# An antibody Fv against a cupin domain protein, change by change

The target was a cupin domain-containing protein from a candidate division WOR-3 bacterium.

Target sequence: MKIKKIEEVKPEIPQMPGTKNVTIQWLFTKNDGAPHYAMRLFTIKPGGEIPVHSHTDMEHEILIIEGEAMMKDGISEVLVKRGDALLILPNEKHGFTNNSNIPFRFICVIPLLK

Starting Fv, with heavy chain (HC) and light chain (LC) each numbered sequentially: VH: QVQLQESGPGLVKPSETLSLTCTVSGGSFSSGYFYLGWIRQPPGKGLEWIGSIITTGRTNYNPSLKSRVTISVDTSKNQFSLKMNSMTAADTAVYYCARSGAEKIYRGTYRRMLGFSYWGQGTLVTVSS VL: QSALTQPPSVSGAPGQRVAISCTGSSADPGSPNYIHWYQQLPRTAPKLLIYGNKYRPSGVPDRFSGSQSGTSASLVITGLQPEDEADYFCQSYDANTYHWVFGTGTKVTVL

A model of the two together, with the target as the first chain:
């Protein structure tokens, strides 16, 4: 069993291009011995964004734990906030814009693909 | 039922400023989560998006028109407006106002749709001396 | 600014199938390029016909359908009827710049 404090996990810049004021913390992944899923914590600072993008062969299971942001998919926009859970299926476009003055943070679980 | 009505002058002199107002009725404007847009159509031609605004005041403009366009909203009157400076004969067109739709997600939460679901009847603006 | 190109006109007899293409100049990977379609009957305002490539608003008959493949989208009308004679516009929305772009328009003639 492994236990981590999120404050002790080093924030990194996401490798995905076009993010603004976004950090990722890899809470558990393959390097920790997780065989099937990675658990990640994203933080979007005020005025930051994750641009609209999609993935062909993975889903995202998301829980908003702090703040609010505009979720955008190119068809619609909706404000998501602390306590909202999101399922984003393969090929579904998604992005987030934090227009608020507090951090927006969410847990994101993805499958580990071979 | 949501209804939109354009109002303003049908004739504008060259080099002057066009000012149009759209009145929205049949729905809550002040609590709405909508895009409000201006679109024009020269006679016999296609549609051109001029710009959009949300009720909090954020605007987005067609880059080819941005230098001479201002869109504003007055939530107390359920109105939004278009100003277009330096009018020329090429700006003669039918001017439409439009509003996006909303889709319920769960109680108290709506998606702001990006297609323009509601349109005014349009108003012809002629630029002539 | 990428224009959306449509054929200027298409025609068909009643009961036939017509298709209208909508082609963008942008090929950006992951670009939010969903296509919306509008019908404009003579001397009327446009009406939203299809949104998000393929979804029909309430009240739009199922003989109207949309699809997207690569950088091209298509509106298909099956069982063509005289009242379908209108102009049809595609429209894209860029979720990163918040820009709406309309296509060049297609006149559908029912023979």
């Amino acid at each position: 069993m492994k236990i981590k404090k999120i404050e002790e996990v080093k924030p990194e810049i996401p490798q995905m291009p076009g993010t603004k004021n976004v950090t990722i913390q890899w809470l558990f992944t393959k390097n920790d011995g997780a065989p099937h899923y990675a658990m990640r914590l994203f933080t979007i600072k005020p005025g930051g964004e994750i641009p609209v993008h999609s993935h062909t062969d993975m889903e995202h299971e998301i829980l908003i734990i702090e703040g609010e942001a505009m979720m955008k998919d190119g068809i619609s926009e909706v404000l998501v906030k602390r306590g909202d859970a999101l399922l984003i299926l393969p090929n579904e476009k998604h992005g987030f814009t934090n227009n608020s003055n507090i951090p927006f943070r969410f847990i994101c679980v993805i499958p580990l693909l071979k | 039922q949501v209804q939109l009505q354009e109002s303003g002058p049908g004739l504008v002199k060259p080099s002057e400023t066009l000012s149009l107002t759209c009145t929205v009725s049949g729905g809550s404007f002040s609590s709405g989560y909508f895009y409000l847009g201006w679109i024009r159509q020269p006679p016999g031609k296609g549609l051109e998006w001029i710009g959009s605004i949300i009720t909090t005041g954020r605007t987005n403009y067609n880059p080819s028109l941005k230098s001479r366009v201002t869109i504003s909203v007055d939530t107390s009157k359920n109105q939004f407006s278009l100003k277009m400076n330096s009018m020329t004969a090429a700006d003669t067109a039918v001017y439409y106002c439009a509003r996006s739709g909303a889709e319920k997600i769960y109680r108290g939460t709506y998606r702001r749709m990006l297609g323009f679901s509601y349109w005014g009847q349009g108003t012809l603006v002629t630029v002539s001396s | 600014q990428s224009a959306l190109t449509q054929p200027p006109s298409v025609s068909g007899a009643p009961g036939q199938r017509v298709a209208i293409s909508c082609t963008g100049s942008s090929a950006d990977p992951g670009s939010p390029n969903y296509i919306h379609w509008y019908q404009q009957l003579p001397r009327t305002a446009p009406k939203l016909l299809i949104y998000g490539n393929k979804y029909r608003p309430s009240g739009v008959p199922d003989r109207f359908s949309g699809s997207q493949s690569g950088t091209s989208a298509s509106l298909v009308i099956t069982g063509l009827q005289p009242e379908d004679e209108a102009d049809y516009f595609c429209q894209s929305y860029d979720a990163n710049t918040y820009h709406w772009v309309f296509g060049t328009g297609t006149k559908v003639t029912v023979l």

Every structure and effect described here came from computational prediction, and none was measured.

## Step 1: HC I105L/LC Y93D

HC I105L/LC Y93D was predicted to weaken binding greatly, and the starting design remained the parent sequence. HC Ile105 had only grazed target Val78, while LC Tyr93 had hydrogen-bonded to target Glu77. An aspartate near that glutamate could cause charge repulsion, but the variant gave no reliable model of the complex, and neither change was tested alone.

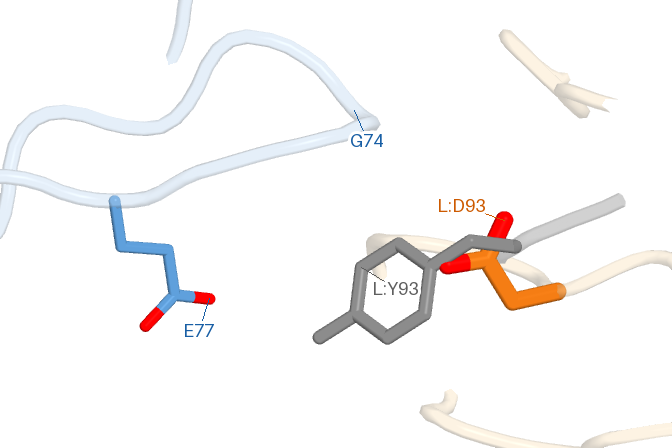
LC Y93D near target Gly74 and Glu77, with the old side chain in gray, the new one in orange and target residues in blue. Only one of the repeated predictions is pictured each time, with dashes for its possible hydrogen bonds; the discussion ignores those that don't recur across predictions.

## Step 2: HC R112K/LC P32F

The pair HC R112K/LC P32F was computed to be highly unfavorable and was discarded. HC Arg112, in CDR-H3, had held target Glu77 through both a backbone hydrogen bond and a salt bridge; LC Pro32 had scarcely reached target Lys93. Lysine keeps the charge but lacks arginine's forked hydrogen-bonding group, and phenylalanine adds bulk to CDR-L1. With no dependable binding geometry to inspect, either remained a possible cause.

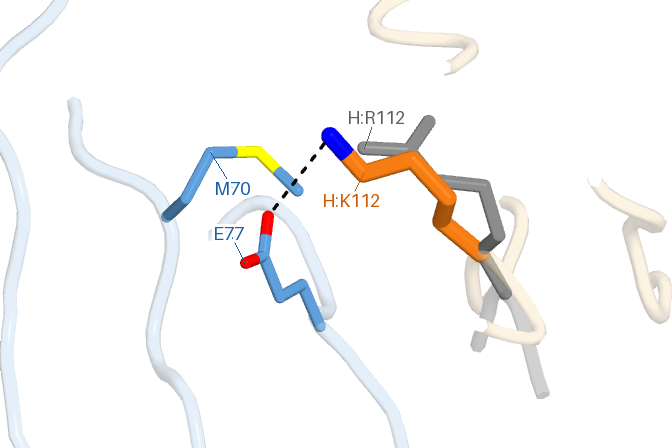
HC R112K with target Met70 and Glu77.

## Step 3: HC Y35A/LC P32E/LC A95L

HC Y35A/LC P32E/LC A95L was predicted to weaken binding and was not kept. HC Tyr35, in CDR-H1, had lain against target Glu77 and hydrogen-bonded to it, whereas the two LC residues had made only glancing contacts. Removing the tyrosine's ring and hydroxyl was a plausible cause, although the complex could not be modelled with confidence.

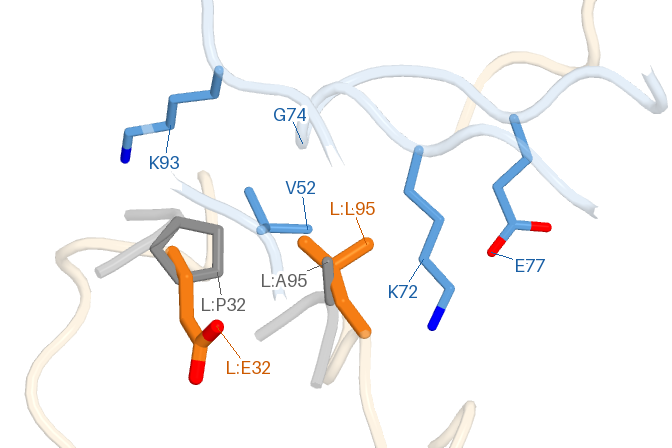
LC A95L and LC P32E with target Val52, Lys72, Gly74, Glu77 and Lys93.

## Step 4: HC L114Y

The single change HC L114Y was predicted to strengthen binding, and the variant became the parent sequence. HC Leu114 had rested along target Gly74, Ile75, Ser76 and Glu77, with a main-chain hydrogen bond to Ile75. Tyrosine preserved all of this and added hydrogen bonds to Glu77 and the backbone of Ser76. A ring with a polar tip apparently suited a surface that offered both packing and hydrogen-bonding partners.

Nearby, HC Arg112 settled against target Glu77 and LC Ala95 gained a backbone hydrogen bond to target Lys72, while LC Tyr93 lost its bond to Glu77.

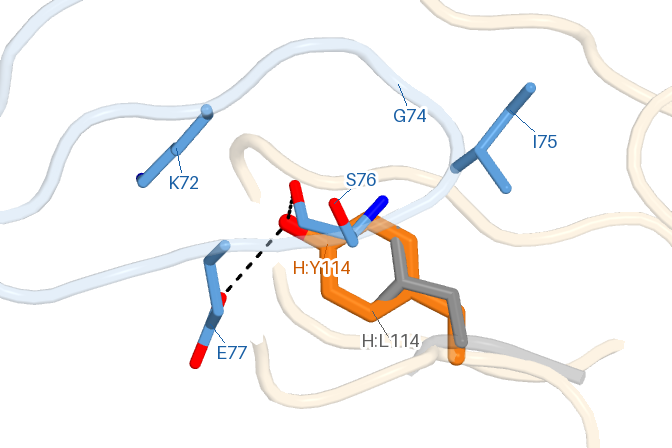
HC L114Y with target Lys72 and the stretch from Gly74 to Glu77.

## Step 5: HC M113F/LC P32G

HC M113F/LC P32G was computed to be favorable, and both changes entered the parent sequence. HC Met113 had contacted target Ser76; phenylalanine covered target Ile75 as well, bringing two nonpolar side chains together. LC Gly32 only brushed target Gly74, but LC Pro29 gained a backbone hydrogen bond to target Lys93, perhaps because the loop had more freedom. Either change could have supplied the benefit.

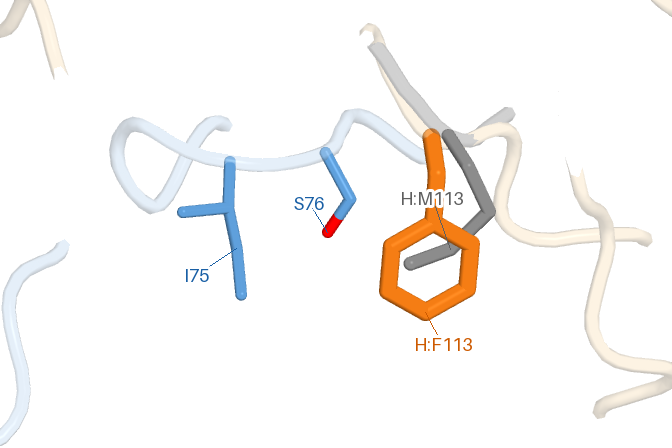
HC M113F with target Ile75 and Ser76.

## Step 6: HC G115F/LC Y55N/LC Y98H

The combination HC G115F/LC Y55N/LC Y98H was predicted to strengthen binding and was carried forward as the parent sequence. HC Gly115 had made no lasting contact, whereas phenylalanine reached target Ile75. LC position 55 stayed clear of the target, LC His98 just grazed target Lys72, and the bond from LC Pro29 to target Lys93 disappeared. Further burial of Ile75 was the most visible explanation, though the three changes were not separated.

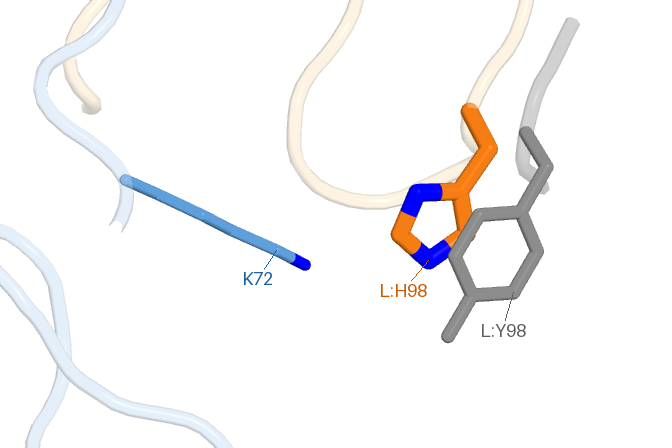
LC Y98H with target Lys72.

## Step 7: HC Y106L/HC F113N/LC G52M

A large weakening of binding was predicted for HC Y106L/HC F113N/LC G52M, which was rejected. HC Tyr106 had packed against target Asp84 and hydrogen-bonded to it; leucine did neither. HC Asn113 lost the phenylalanine's contact with target Ile75 and barely met Ser76. LC Met52, like the glycine before it, only skimmed Ile75.

HC Tyr114 also lost its main-chain bond to target Ile75, and HC Phe115 its packing there. New contacts, including HC Ile105 with target Val78 and HC Arg58 with target Asn99, evidently did not compensate.

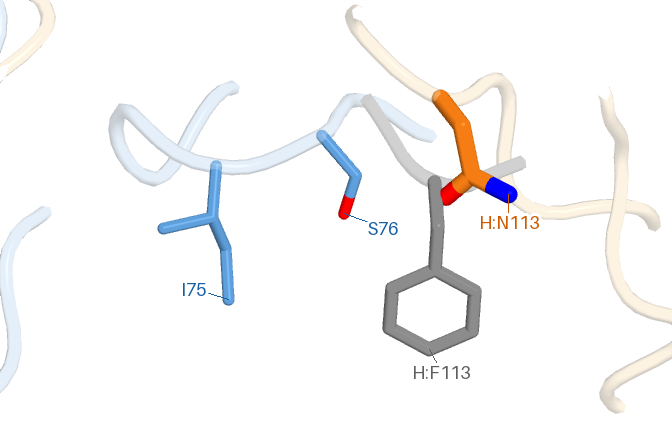
HC F113N with target Ile75 and Ser76.

## Step 8: HC R112I/LC D94E

HC R112I/LC D94E was computed to be unfavorable, leaving the parent sequence unchanged. HC Ile112 retained the backbone hydrogen bond to target Glu77, which needs no particular side chain, but gave up arginine's salt bridge and packing. Packing of HC Tyr106 on target Asp84 and of HC Phe115 on target Ile75 also lapsed. LC position 94 had no persistent target contact in either form, making the lost charge pair the likelier cause.

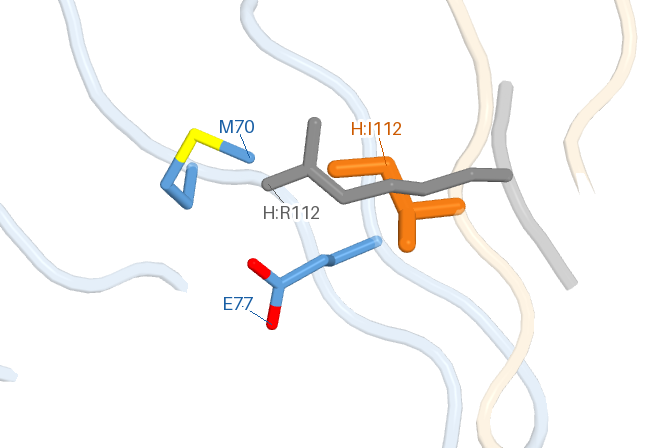
HC R112I with target Met70 and Glu77.

## Step 9: HC R111L/HC Y114H/LC G52T

HC R111L/HC Y114H/LC G52T was predicted to weaken binding sharply and was set aside. HC Arg111 had lain across target Ser76 and Val78, and HC Tyr114 along Gly74 to Glu77. Both replacements were shorter and may have fallen short of those partners, while LC Thr52 added a branched side chain near target Ile75. No trustworthy model emerged to distinguish these possibilities.

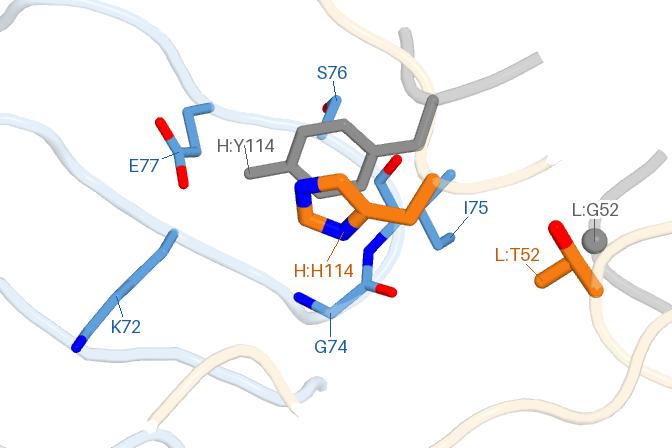
HC Y114H and LC G52T with target Lys72 and Gly74 through Glu77.

## Step 10: HC R111P/HC Y114W/HC F115S

The prediction for HC R111P/HC Y114W/HC F115S was strongly unfavorable, and the parent sequence stood. All three original residues had packed against the target between Gly74 and Val78. Proline restricts the backbone, tryptophan is larger than tyrosine and lacks its hydroxyl, and serine offers little surface to target Ile75. Any of these might have disturbed CDR-H3, but the variant's placement was too uncertain to tell.

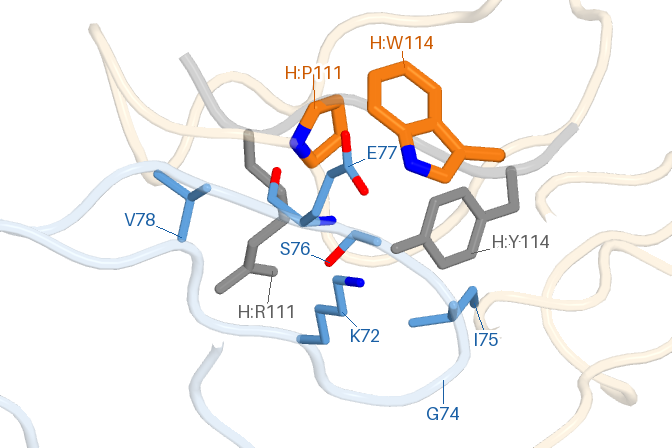
HC Y114W and HC R111P, laid onto the earlier design's pose, with target Lys72 and Gly74 through Val78.

## Step 11: LC N96S

LC N96S left predicted binding essentially unchanged and was not adopted. In the starting design LC Asn96 had hydrogen-bonded to the backbone of target Val52, but in the parent sequence it no longer had a stable contact. Serine made none either, consistent with a CDR-L3 position that now contributed little.

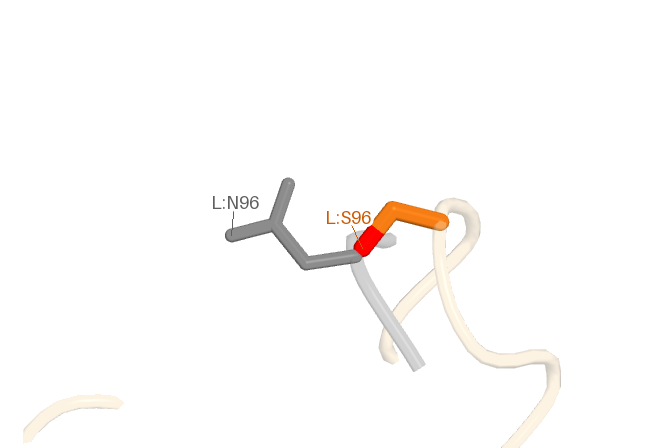
LC N96S, with the old binder laid onto the new pose and no target residue close enough to be drawn.

## Step 12: HC Y114S

HC Y114S was predicted to weaken binding, so tyrosine was retained. Serine kept its packing and main-chain bond with target Ile75 and added another hydrogen bond to that residue's backbone. However, it lost the packing on target Gly74, Ser76 and Glu77, along with the hydrogen bond to Glu77. Together with step 4, this suggested that the position needed both a broad surface and a hydroxyl held far enough out to reach the glutamate.

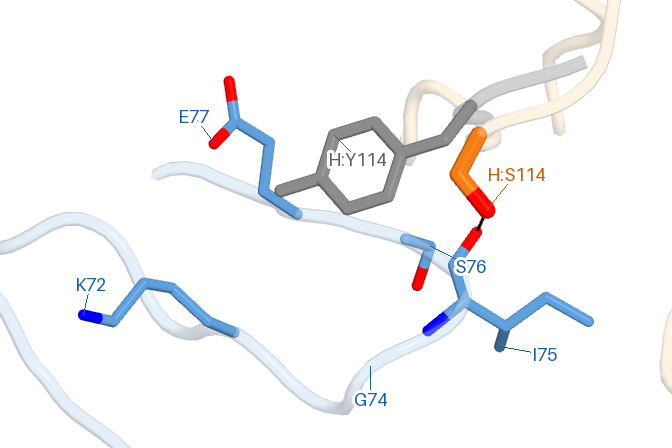
HC Y114S with target Lys72 and Gly74 through Glu77.

## Step 13: HC R112I/LC D28N

HC R112I/LC D28N was computed to be unfavorable and was dropped. As in step 8, HC Ile112 kept only the backbone bond to target Glu77, and HC Tyr106 and HC Phe115 lost their packing. LC position 28 had no regular target contact before or after. The same result with a different accompanying change reinforced the inference that the arginine side chain mattered.

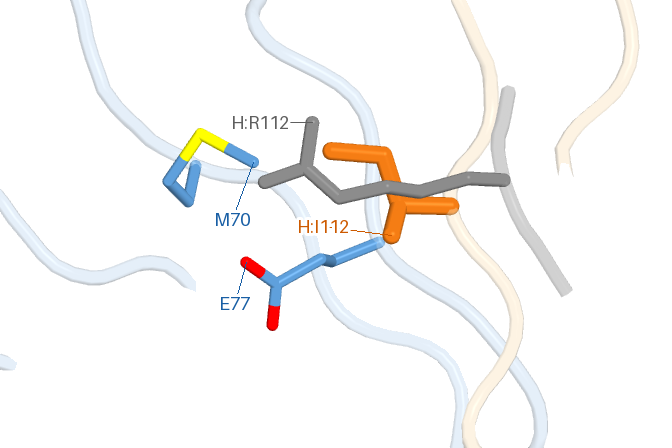
HC R112I beside target Met70 and Glu77.

## Step 14: HC R111Y/LC H36L

For HC R111Y/LC H36L, binding was predicted to weaken substantially, and neither change was kept. HC Tyr111 still packed against target Ser76 and Val78, but LC Leu36 lost the histidine's contact with target Ile75. The Fv shifted on the target: HC Ile105 gained contact with Val78, while HC Phe113 and HC Phe115 left Ile75 and HC Tyr106 stopped packing on Asp84. Breaking up the cluster around Ile75 probably accounted for much of the loss, whichever change set it off.

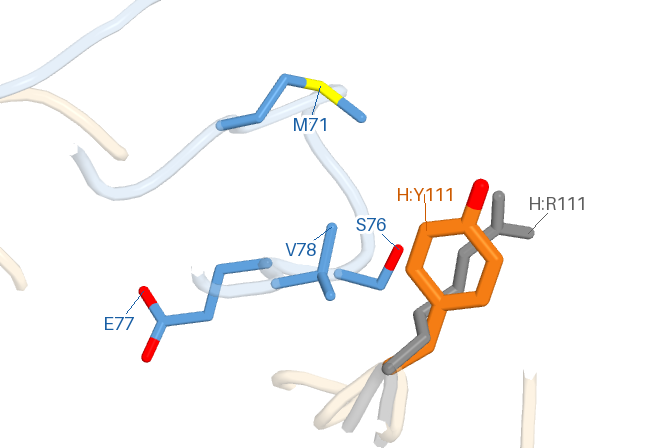
HC R111Y with target Met71, Ser76, Glu77 and Val78.

## Step 15: HC F113M/HC G115F reversal (HC F113M/HC F115G)

Restoring two starting residues, HC F113M/HC F115G, was computed to be unfavorable, and both phenylalanines stayed. HC Met113 contacted only target Ser76, HC Gly115 had no consistent partner, and LC His36 also parted from target Ile75. Regained hydrogen bonds to target Lys72 and the Ser76 backbone did not make up the difference. Because the LC changes from steps 5 and 6 were still present, this step showed that the phenylalanines helped as a pair, probably by covering Ile75, without dividing the credit between them.

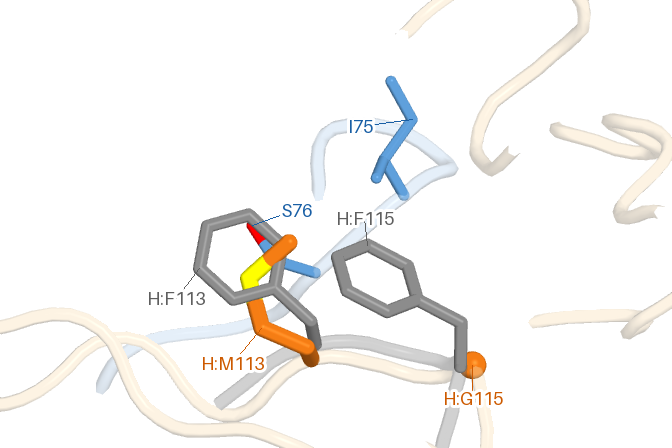
HC F113M and HC F115G with target Ile75 and Ser76.

## Step 16: HC I54L

HC I54L was computed to be about neutral, and the parent sequence was retained. Neither isomer at this CDR-H2 position made sustained contact with the target. HC Phe115 lost its packing on target Ile75 without an evident penalty, a caution against resting an explanation on that contact alone.

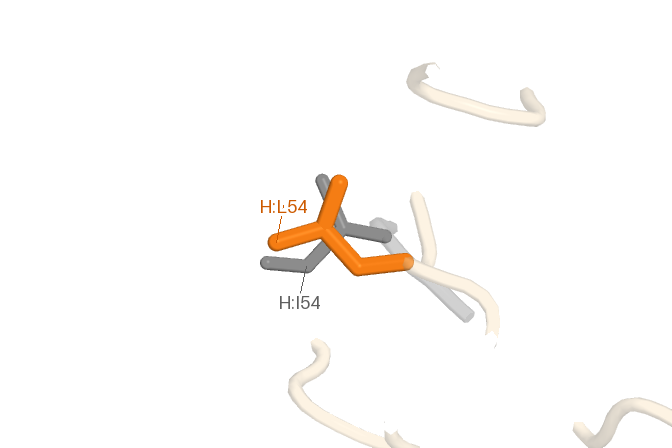
HC I54L, with no target residue near enough to be drawn.

## Step 17: LC A95L

LC A95L had no appreciable effect on predicted binding and was not carried forward. Alanine had lacked a stable contact, whereas leucine packed against target Val52 and Gly74; the contacts did not explain why this brought no gain. Its tolerance here suggested that the other changes had caused the loss in step 3, although the parent sequence then was different.

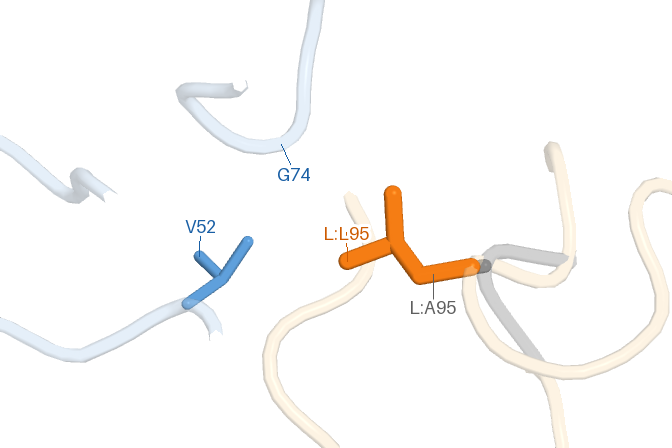
LC A95L with target Val52 and Gly74.

## The final design

The best design overall was the one reached in step 6, carrying HC M113F/L114Y/G115F and LC P32G/Y55N/Y98H. It was predicted to bind far more strongly than the starting Fv, with a confidently modelled interface.

Final sequence: VH: QVQLQESGPGLVKPSETLSLTCTVSGGSFSSGYFYLGWIRQPPGKGLEWIGSIITTGRTNYNPSLKSRVTISVDTSKNQFSLKMNSMTAADTAVYYCARSGAEKIYRGTYRRFYFFSYWGQGTLVTVSS VL: QSALTQPPSVSGAPGQRVAISCTGSSADPGSGNYIHWYQQLPRTAPKLLIYGNKNRPSGVPDRFSGSQSGTSASLVITGLQPEDEADYFCQSYDANTHHWVFGTGTKVTVL

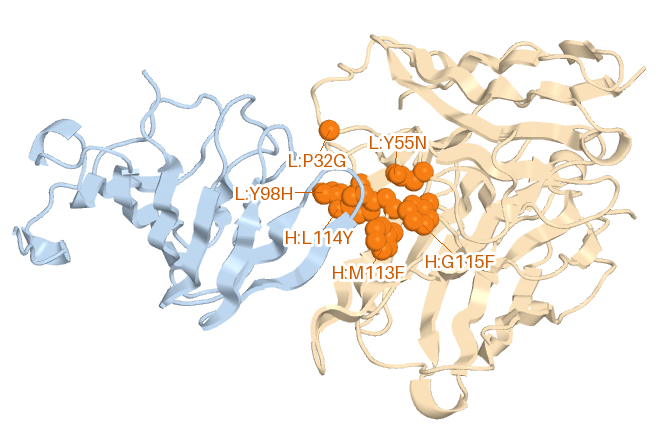
The whole final complex, with the target in pale blue, the binder in pale orange and side chains that differ from the start as orange spheres.

## What the target wants from a binder

The predictions favored a CDR-H3 lying along target Gly74 to Val78, where a loop runs into a strand, with main-chain hydrogen bonds from HC positions 114 and 112 to Ile75 and Glu77.

Target Ile75 was best served by aromatic cover, supplied by HC Phe113, Tyr114 and Phe115 and by LC Tyr34 and His36. Target Glu77 called for positive charge and hydrogen-bond donors: HC Arg112 and Arg58 formed salt bridges, and HC Tyr35 and Tyr114 hydrogen-bonded to it. Tyrosine at HC 114 had the most direct support, outperforming leucine and serine in single changes. On the flanks, HC Arg111 covered target Ser76 and Val78, and HC Tyr106 engaged target Asp84. Every variant that replaced either fared much worse, though always alongside other changes.

The predictions argued against shrinking the aromatic residues around target Ile75, removing the charge at HC 112, or stripping target Glu77 of its partners. Conservative changes outside the contact surface, and extra packing near target Val52, offered no computed advantage.